Substitutions in a minibinder against an ABC transporter substrate-binding protein

The starting design is an 89-residue minibinder that sets an N-terminal loop and two helices against an ABC transporter substrate-binding protein from Paenibacillaceae. All structures here are predicted, and every effect on binding is a computational judgment of the modelled interface, not a measurement.

Target: MDSYRQKLKDVASLMEQSGEKGKTALFLMTWGKGFNYYGGVRMSPYYKELGFTPFDKMGDYGEISLEGVSELNPDYIFLGEDFTRSADVALKELEQNPVWKNLRAVKNNRVFVVDTEIMGPLAMGQYKGLDVIESIMKGGK

Starting design: SLNFDPPNNAVIRFHILFGMRPIVRSYNRLPGYPKKDQIEALEEQIDYLEIYIDMAEKSKDPKIKALLGTLKAMLAIVEAKLEEVKNSN

The two are predicted to dock like this:
Amino acid sequence: MDSYRQKLKDVASLMEQSGEKGKTALFLMTWGKGFNYYGGVRMSPYYKELGFTPFDKMGDYGEISLEGVSELNPDYIFLGEDFTRSADVALKELEQNPVWKNLRAVKNNRVFVVDTEIMGPLAMGQYKGLDVIESIMKGGK
Amino acid sequence: SLNFDPPNNAVIRFHILFGMRPIVRSYNRLPGYPKKDQIEALEEQIDYLEIYIDMAEKSKDPKIKALLGTLKAMLAIVEAKLEEVKNSN
Repeated sequence: MDSYRQKLKDVASLMEQSGEKGKTALFLMTWGKGFNYYGGVRMSPYYKELGFTPFDKMGDYGEISLEGVSELNPDYIFLGEDFTRSADVALKELEQNPVWKNLRAVKNNRVFVVDTEIMGPLAMGQYKGLDVIESIMKGGK
Repeated sequence: SLNFDPPNNAVIRFHILFGMRPIVRSYNRLPGYPKKDQIEALEEQIDYLEIYIDMAEKSKDPKIKALLGTLKAMLAIVEAKLEEVKNSN
């Protein structure tokens, strides 16, 4: 836990140094023809601590359509992967969809397929999420 | 609006099941950690299991209520492990 909190502070500082603090983000999993989203207190390490900006009226979890994602047009999309067959198929279909292709995050190469554990309840999984964001912000430095 | 829809029962059930998986993984990985870290992880697991039990108890959906037996069994296992770890060395 002390290690996790120090990591959180280090990555929050990196977010500020990189100029990415304040950028919008969605944490999504594929669900039917659209997505499940995660937000609220569970995602506060990413929003409140790291400084990603959440969207208005985003609850703890629920559904959002591709049209809804397009209307919000986030700077970052973190997409949880289910290792069963349907996630791979859904990603291939999304990559062919003009609405998906026009998203700011897609055009800017800011869509990241991540271990679903980073959206899960436990600090151990969220530590992996901090590693992902650290790597992104360092840009391979 | 087309944006953030509240969860329906299928989404709620998935959310609970989604949360159960990392709890099992965390529990099974505990032997590799110092005592203090094991205690903190087990306490975090208990907190979330209690949230899921409360959600399932308040639900009117029989598929969600059907999770109660498993959730309560998981809670008992984690609570017993917490006491074991607290009393070790």

In the binder's opening loop, F4 nestles among target L26, Y37, F55, M58, I64 and L72, while D5 makes backbone hydrogen bonds with target Y37 and E63. Helix 1 lays V11, F14 and F18 across a largely nonpolar surface that includes target M29, W31, Y38 and M119. Helix 2 runs past target P121 and L122. The best design so far, from which each variant is made, is called the parent.

With F4->Y + V11->T + K36->M, predicted affinity falls sharply, and the variant is discarded. No reliable binding pose emerges. Hydroxyls at binder positions 4 and 11 may be costly to bury, and M36 in helix 2 cannot keep the lysine's salt bridge to target D2, but the three effects cannot be separated.

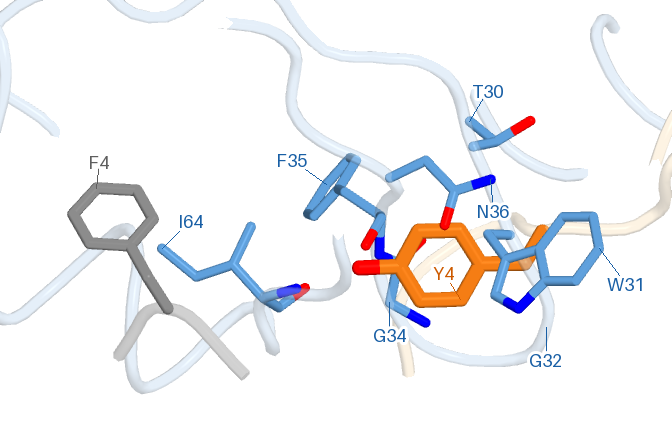
F4->Y laid onto the parent's pose near target W31, F35 and I64, with the old side chain gray, the new one orange and target residues blue. Here and below, any dashes link polar atoms that lie close in one sampled model; the text follows the consensus of the predictions, so the two can differ.

A10->L + P22->I is predicted to strengthen binding, and becomes the parent. Both sites are in helix 1. Position 10 only grazes target W31 before and after, whereas I22 extends the proline's contact with target P121 to E117 and L122. Binder F18 and R21 also reach target F83. Removing a proline may improve the helix, though neither substitution is tested alone.

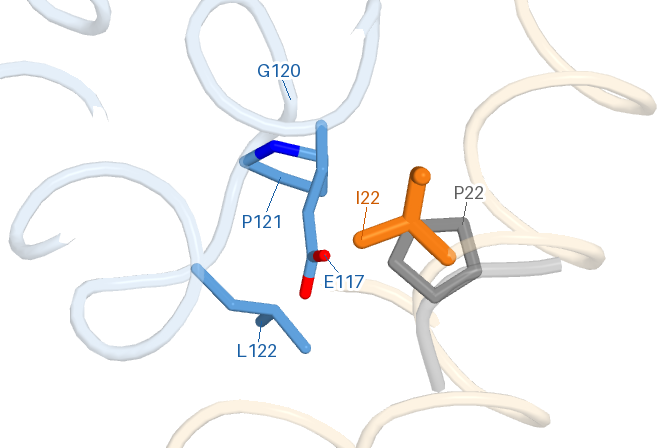
P22->I beside target E117, P121 and L122.

Y48->E is expected to enhance affinity and is carried forward. In helix 2, the tyrosine lay against target P121 and L122, and the glutamate touches only P121. The contacts do not explain the gain, although an acid may suit the nearby positive charge of target R42.

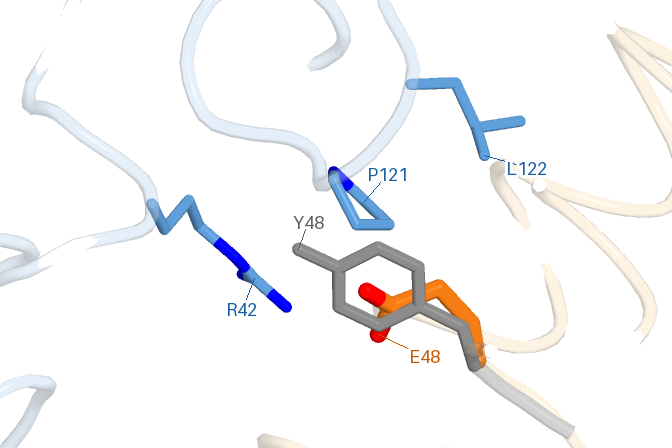
Y48->E with target R42, P121 and L122.

N3->K is predicted to be neutral, so the parent stays. This loop asparagine has no steady partner in the parent, while lysine reaches target L72 and forms a salt bridge with E71. An exposed ion pair may gain little over contact with water.

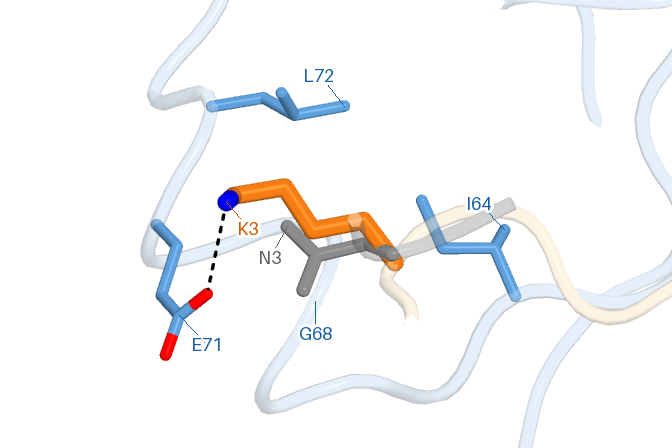
N3->K near target E71 and L72.

N3->K + R25->K likewise leaves predicted affinity about the same and is not kept. K3 again pairs with target E71. In helix 1, K25 still touches target E117 but gives up the arginine's salt bridges to D115 and E117, along with its closeness to the like-charged K128.

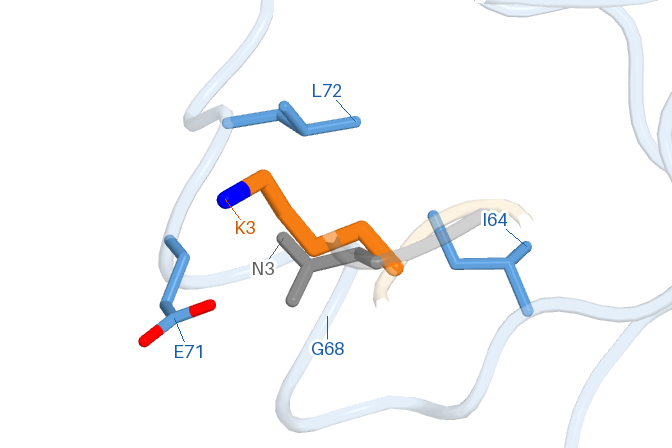
N3->K with target G68, E71 and L72.

I22->F + E44->A + Y52->K is expected to be a far weaker binder and is dropped. The model cannot place it with confidence. Phenylalanine may crowd the site beside target P121, while the helix 2 substitutions remove the side chains that hydrogen-bond to the target's A123 backbone and R42. K52 could also repel that arginine. Any of these might contribute.

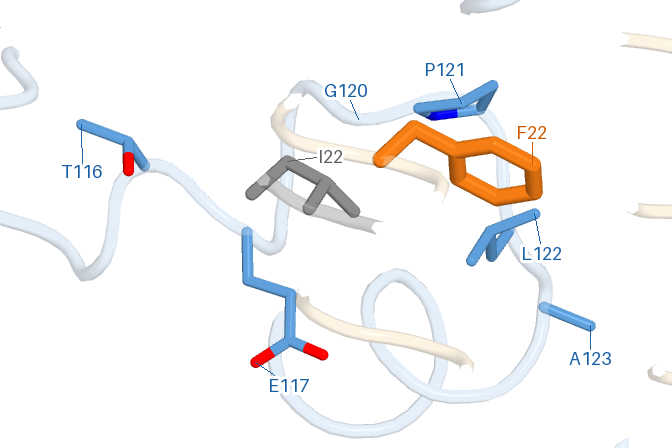
I22->F laid onto the parent's pose among target E117, P121 and L122.

For I22->D, predicted affinity holds level, and isoleucine is retained. Aspartate loses target P121 and L122 and sits near the like charge of E117, while the binder's opening loop picks up contacts. This tolerance suggests that the nonpolar contacts of I22 are dispensable.

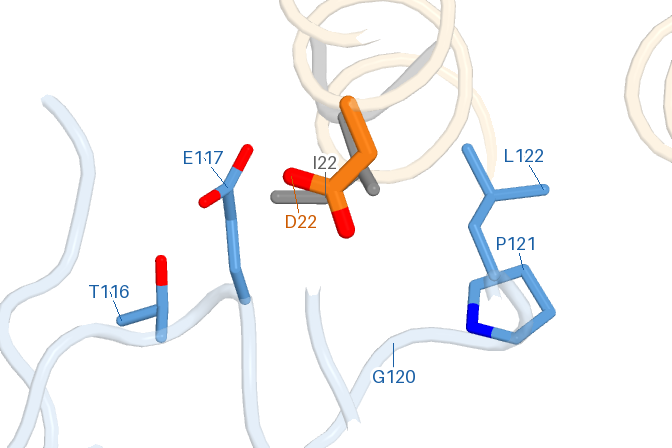
I22->D beside target E117, P121 and L122.

P7->S + Y33->V is predicted to be deleterious and is set aside. In the opening loop, serine loses the proline's contact with target Y61. In the loop between the helices, valine still meets target M124. Lost ring contact or a looser opening loop could be responsible, but the smaller residue at 33 may also matter.

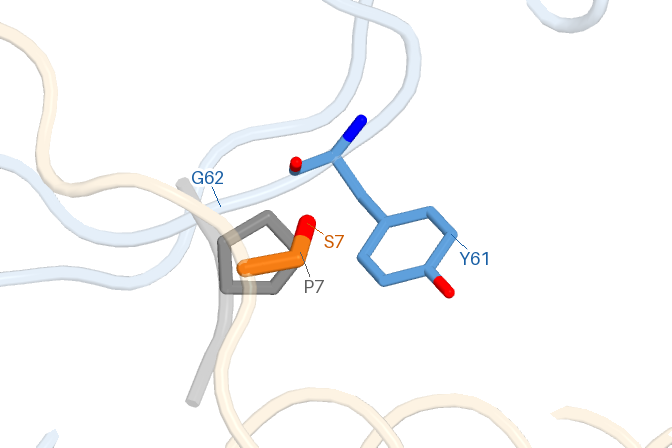
P7->S near target Y61 and G62.

I23->M + Q45->A is expected to have little effect on affinity and is not adopted. Position 23 in helix 1 only brushes target L122 with either residue, and alanine in helix 2 gives up most of the glutamine's contact with it. That contact appears to count for little.

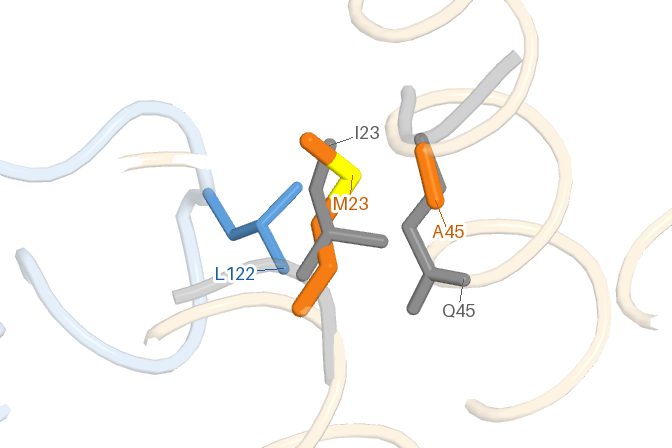
Q45->A and I23->M around target L122.

With R29->N, predicted affinity is essentially unchanged, and the parent stands. The helix 1 arginine pairs with target E117 but also lies near K128, whereas asparagine has no lasting contact. Attraction and repulsion may roughly cancel here.

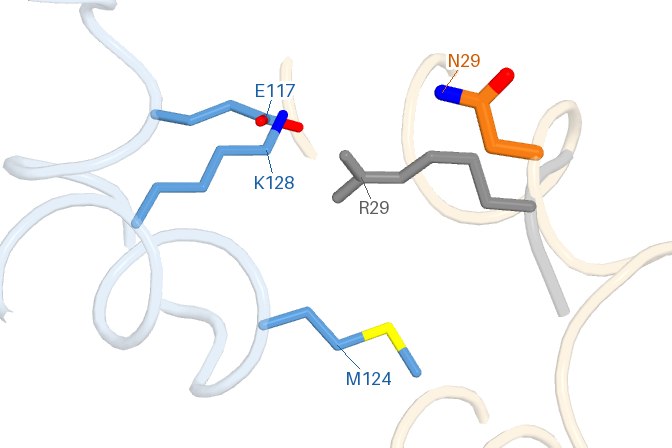
R29->N with target E117, M124 and K128.

P7->L + R21->V + D37->F is predicted to be neutral and goes no further. L7 keeps contact with target Y61, V21 keeps target F83, and F37 in helix 2 gains target M124. Proline is thus not indispensable at 7, where a nonpolar side chain may suffice.

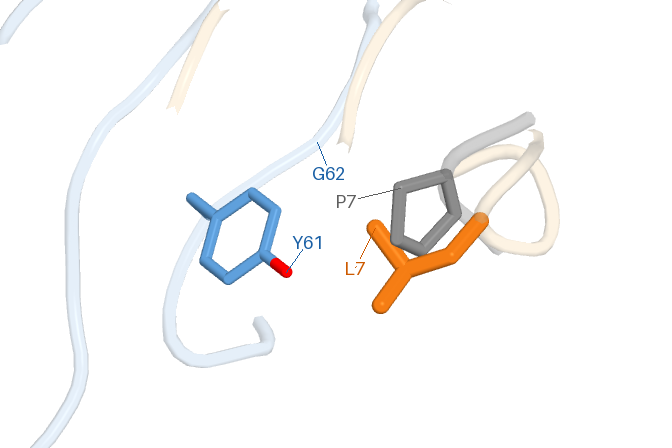
P7->L beside target Y61 and G62.

E40->A is expected neither to enhance nor to reduce affinity, and is not kept. Both residues at this helix 2 position barely reach target M1, so there seems little to lose.

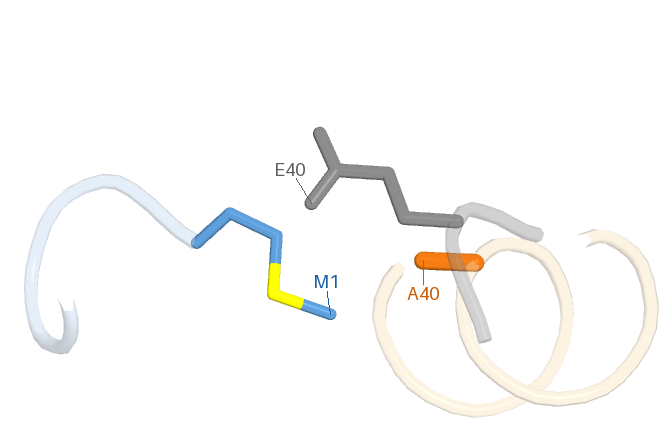
E40->A near target M1.

F14->M + E44->N + M55->F is predicted to weaken binding and is rejected. Binder F14 touches target M29, W31, N36, D82 and F83, of which methionine keeps only W31 and F83. N44 preserves the hydrogen bond to the target's A123 backbone, and position 55 in helix 2 loses a marginal contact with target Y61. The missing ring at 14 is a plausible cause, though it is not isolated.

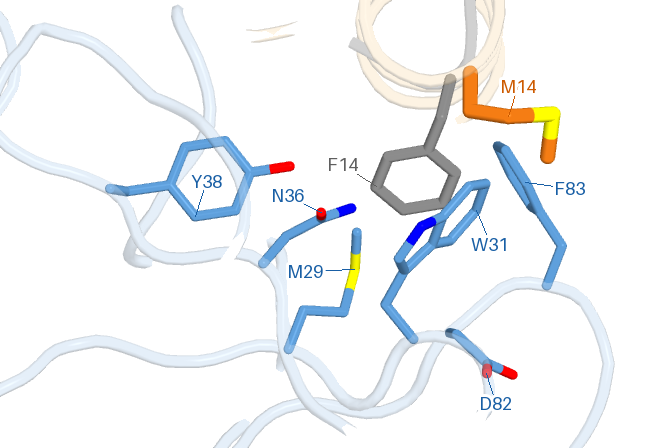
F14->M among target M29, W31, N36 and F83.

R25->K alone is predicted to be neutral, leaving the parent in place. Lysine again stays against target E117 without the salt bridges to it and D115. These bridges appear to add little, perhaps because nearby target K128 offsets them.

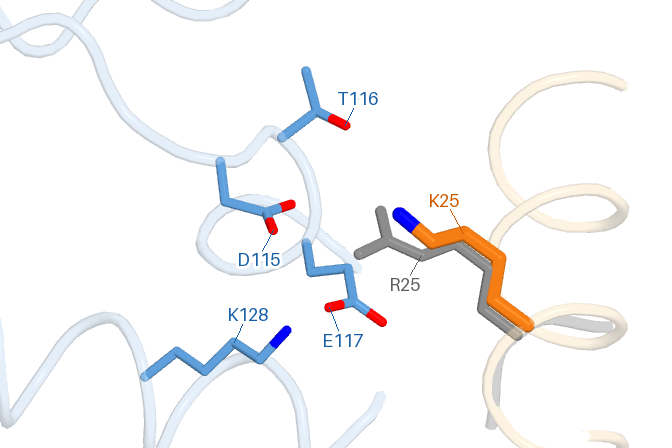
R25->K with target D115, E117 and K128.

Predicted affinity drops steeply for I12->M + R21->K + Y33->H, which is discarded. In the parent, these residues meet target Y61, F83 and M124, respectively. The variant has no dependable pose, so contacts cannot show why such modest substitutions cost so much.

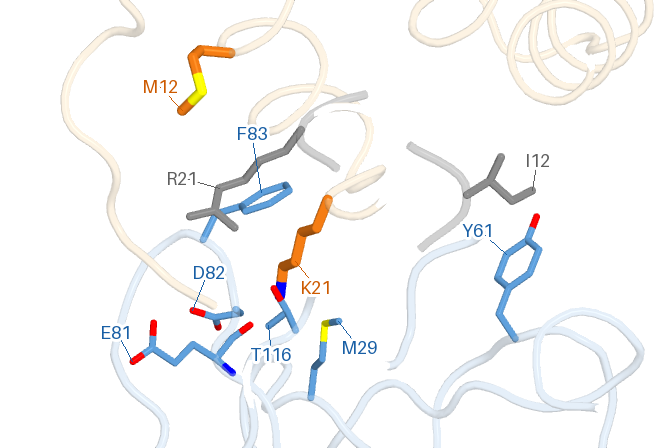
R21->K and I12->M laid onto the parent's pose, with target Y61, D82 and F83.

N3->K + H15->Y + F18->M is expected to be a stronger binder and becomes the parent. K3 pairs with target E71. In helix 1, Y15 keeps the histidine's contact with target Y61, adds Y38 and R42, and hydrogen-bonds to R42. M18 retains target M29, Y38, T116 and M119 but loses F83 and G120. Since N3->K alone was predicted to be neutral, the gain probably comes from helix 1, where flexible methionine may accommodate the larger tyrosine.

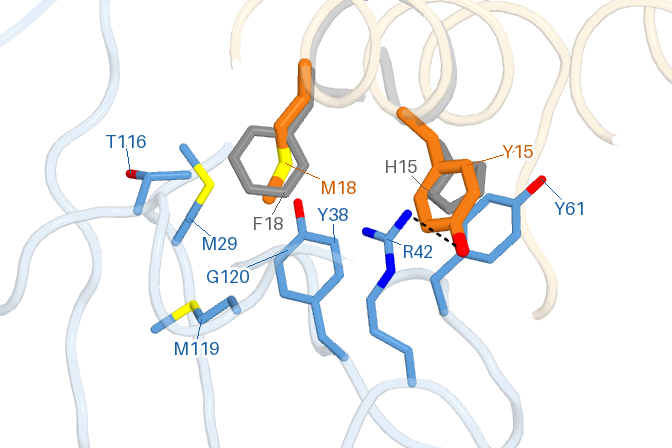
F18->M and H15->Y among target M29, Y38, R42, Y61 and M119.

I22->D + E48->Y leaves predicted affinity about level and is not adopted. D22 again loses target P121 and L122. Y48 keeps target P121 but lacks the salt bridge to R42 that E48 makes in this parent. The earlier advantage of glutamate may therefore depend on the surrounding sequence.

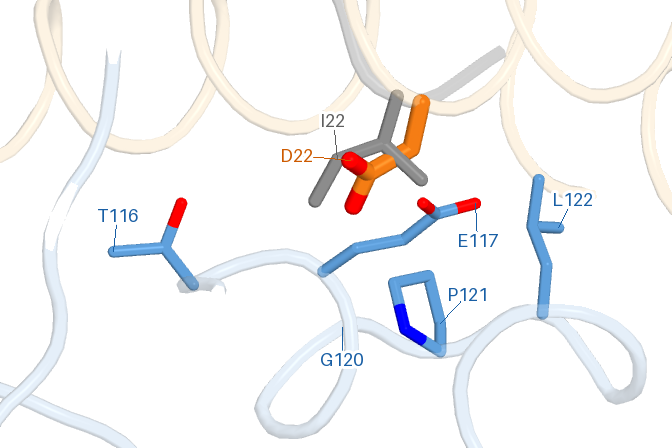
I22->D with target T116, E117, P121 and L122.

The best design carries N3->K + A10->L + H15->Y + F18->M + P22->I + Y48->E. It has a confidently modelled interface and is predicted to bind far more strongly than the starting design.

Final design: SLKFDPPNNLVIRFYILMGMRIIVRSYNRLPGYPKKDQIEALEEQIDELEIYIDMAEKSKDPKIKALLGTLKAMLAIVEAKLEEVKNSN

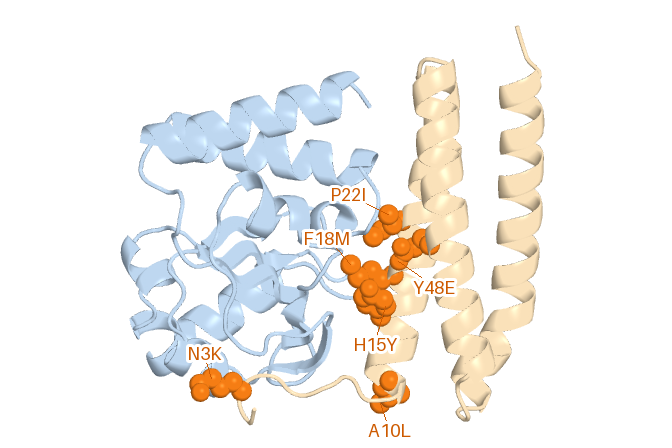
The final complex, with the target pale blue, the binder pale orange and side chains that differ from the start as orange spheres.

Against this target, the predictions favor a nonpolar core built from the binder's opening loop and helix 1. F4 fills the pocket around target L26, F55 and I64, while D5 pairs with the target's strands through its backbone. Proline or leucine at 7, with V11 and I12, covers target Y61, and an aromatic ring at 14 meets target M29 and W31. Y15 and M18 are favored together beside target Y38. Target R42 is served by hydrogen bonds from Y15 and Y52 and by an acid at 48, although that preference depends on context. Position 22 accepts isoleucine or aspartate, and the charged side chains at 3, 25, 29 and 40 matter little individually.

The predictions argue against combinations that add polar groups at 4 and 11, pair serine at 7 with valine at 33, or remove the ring at 14. They also disfavor changing 12, 21 and 33 together, or adding bulk at 22 while stripping the hydrogen bonds at 44 and 52. Each warning comes from substitutions made in groups, so it applies more firmly to the combination than to any single residue.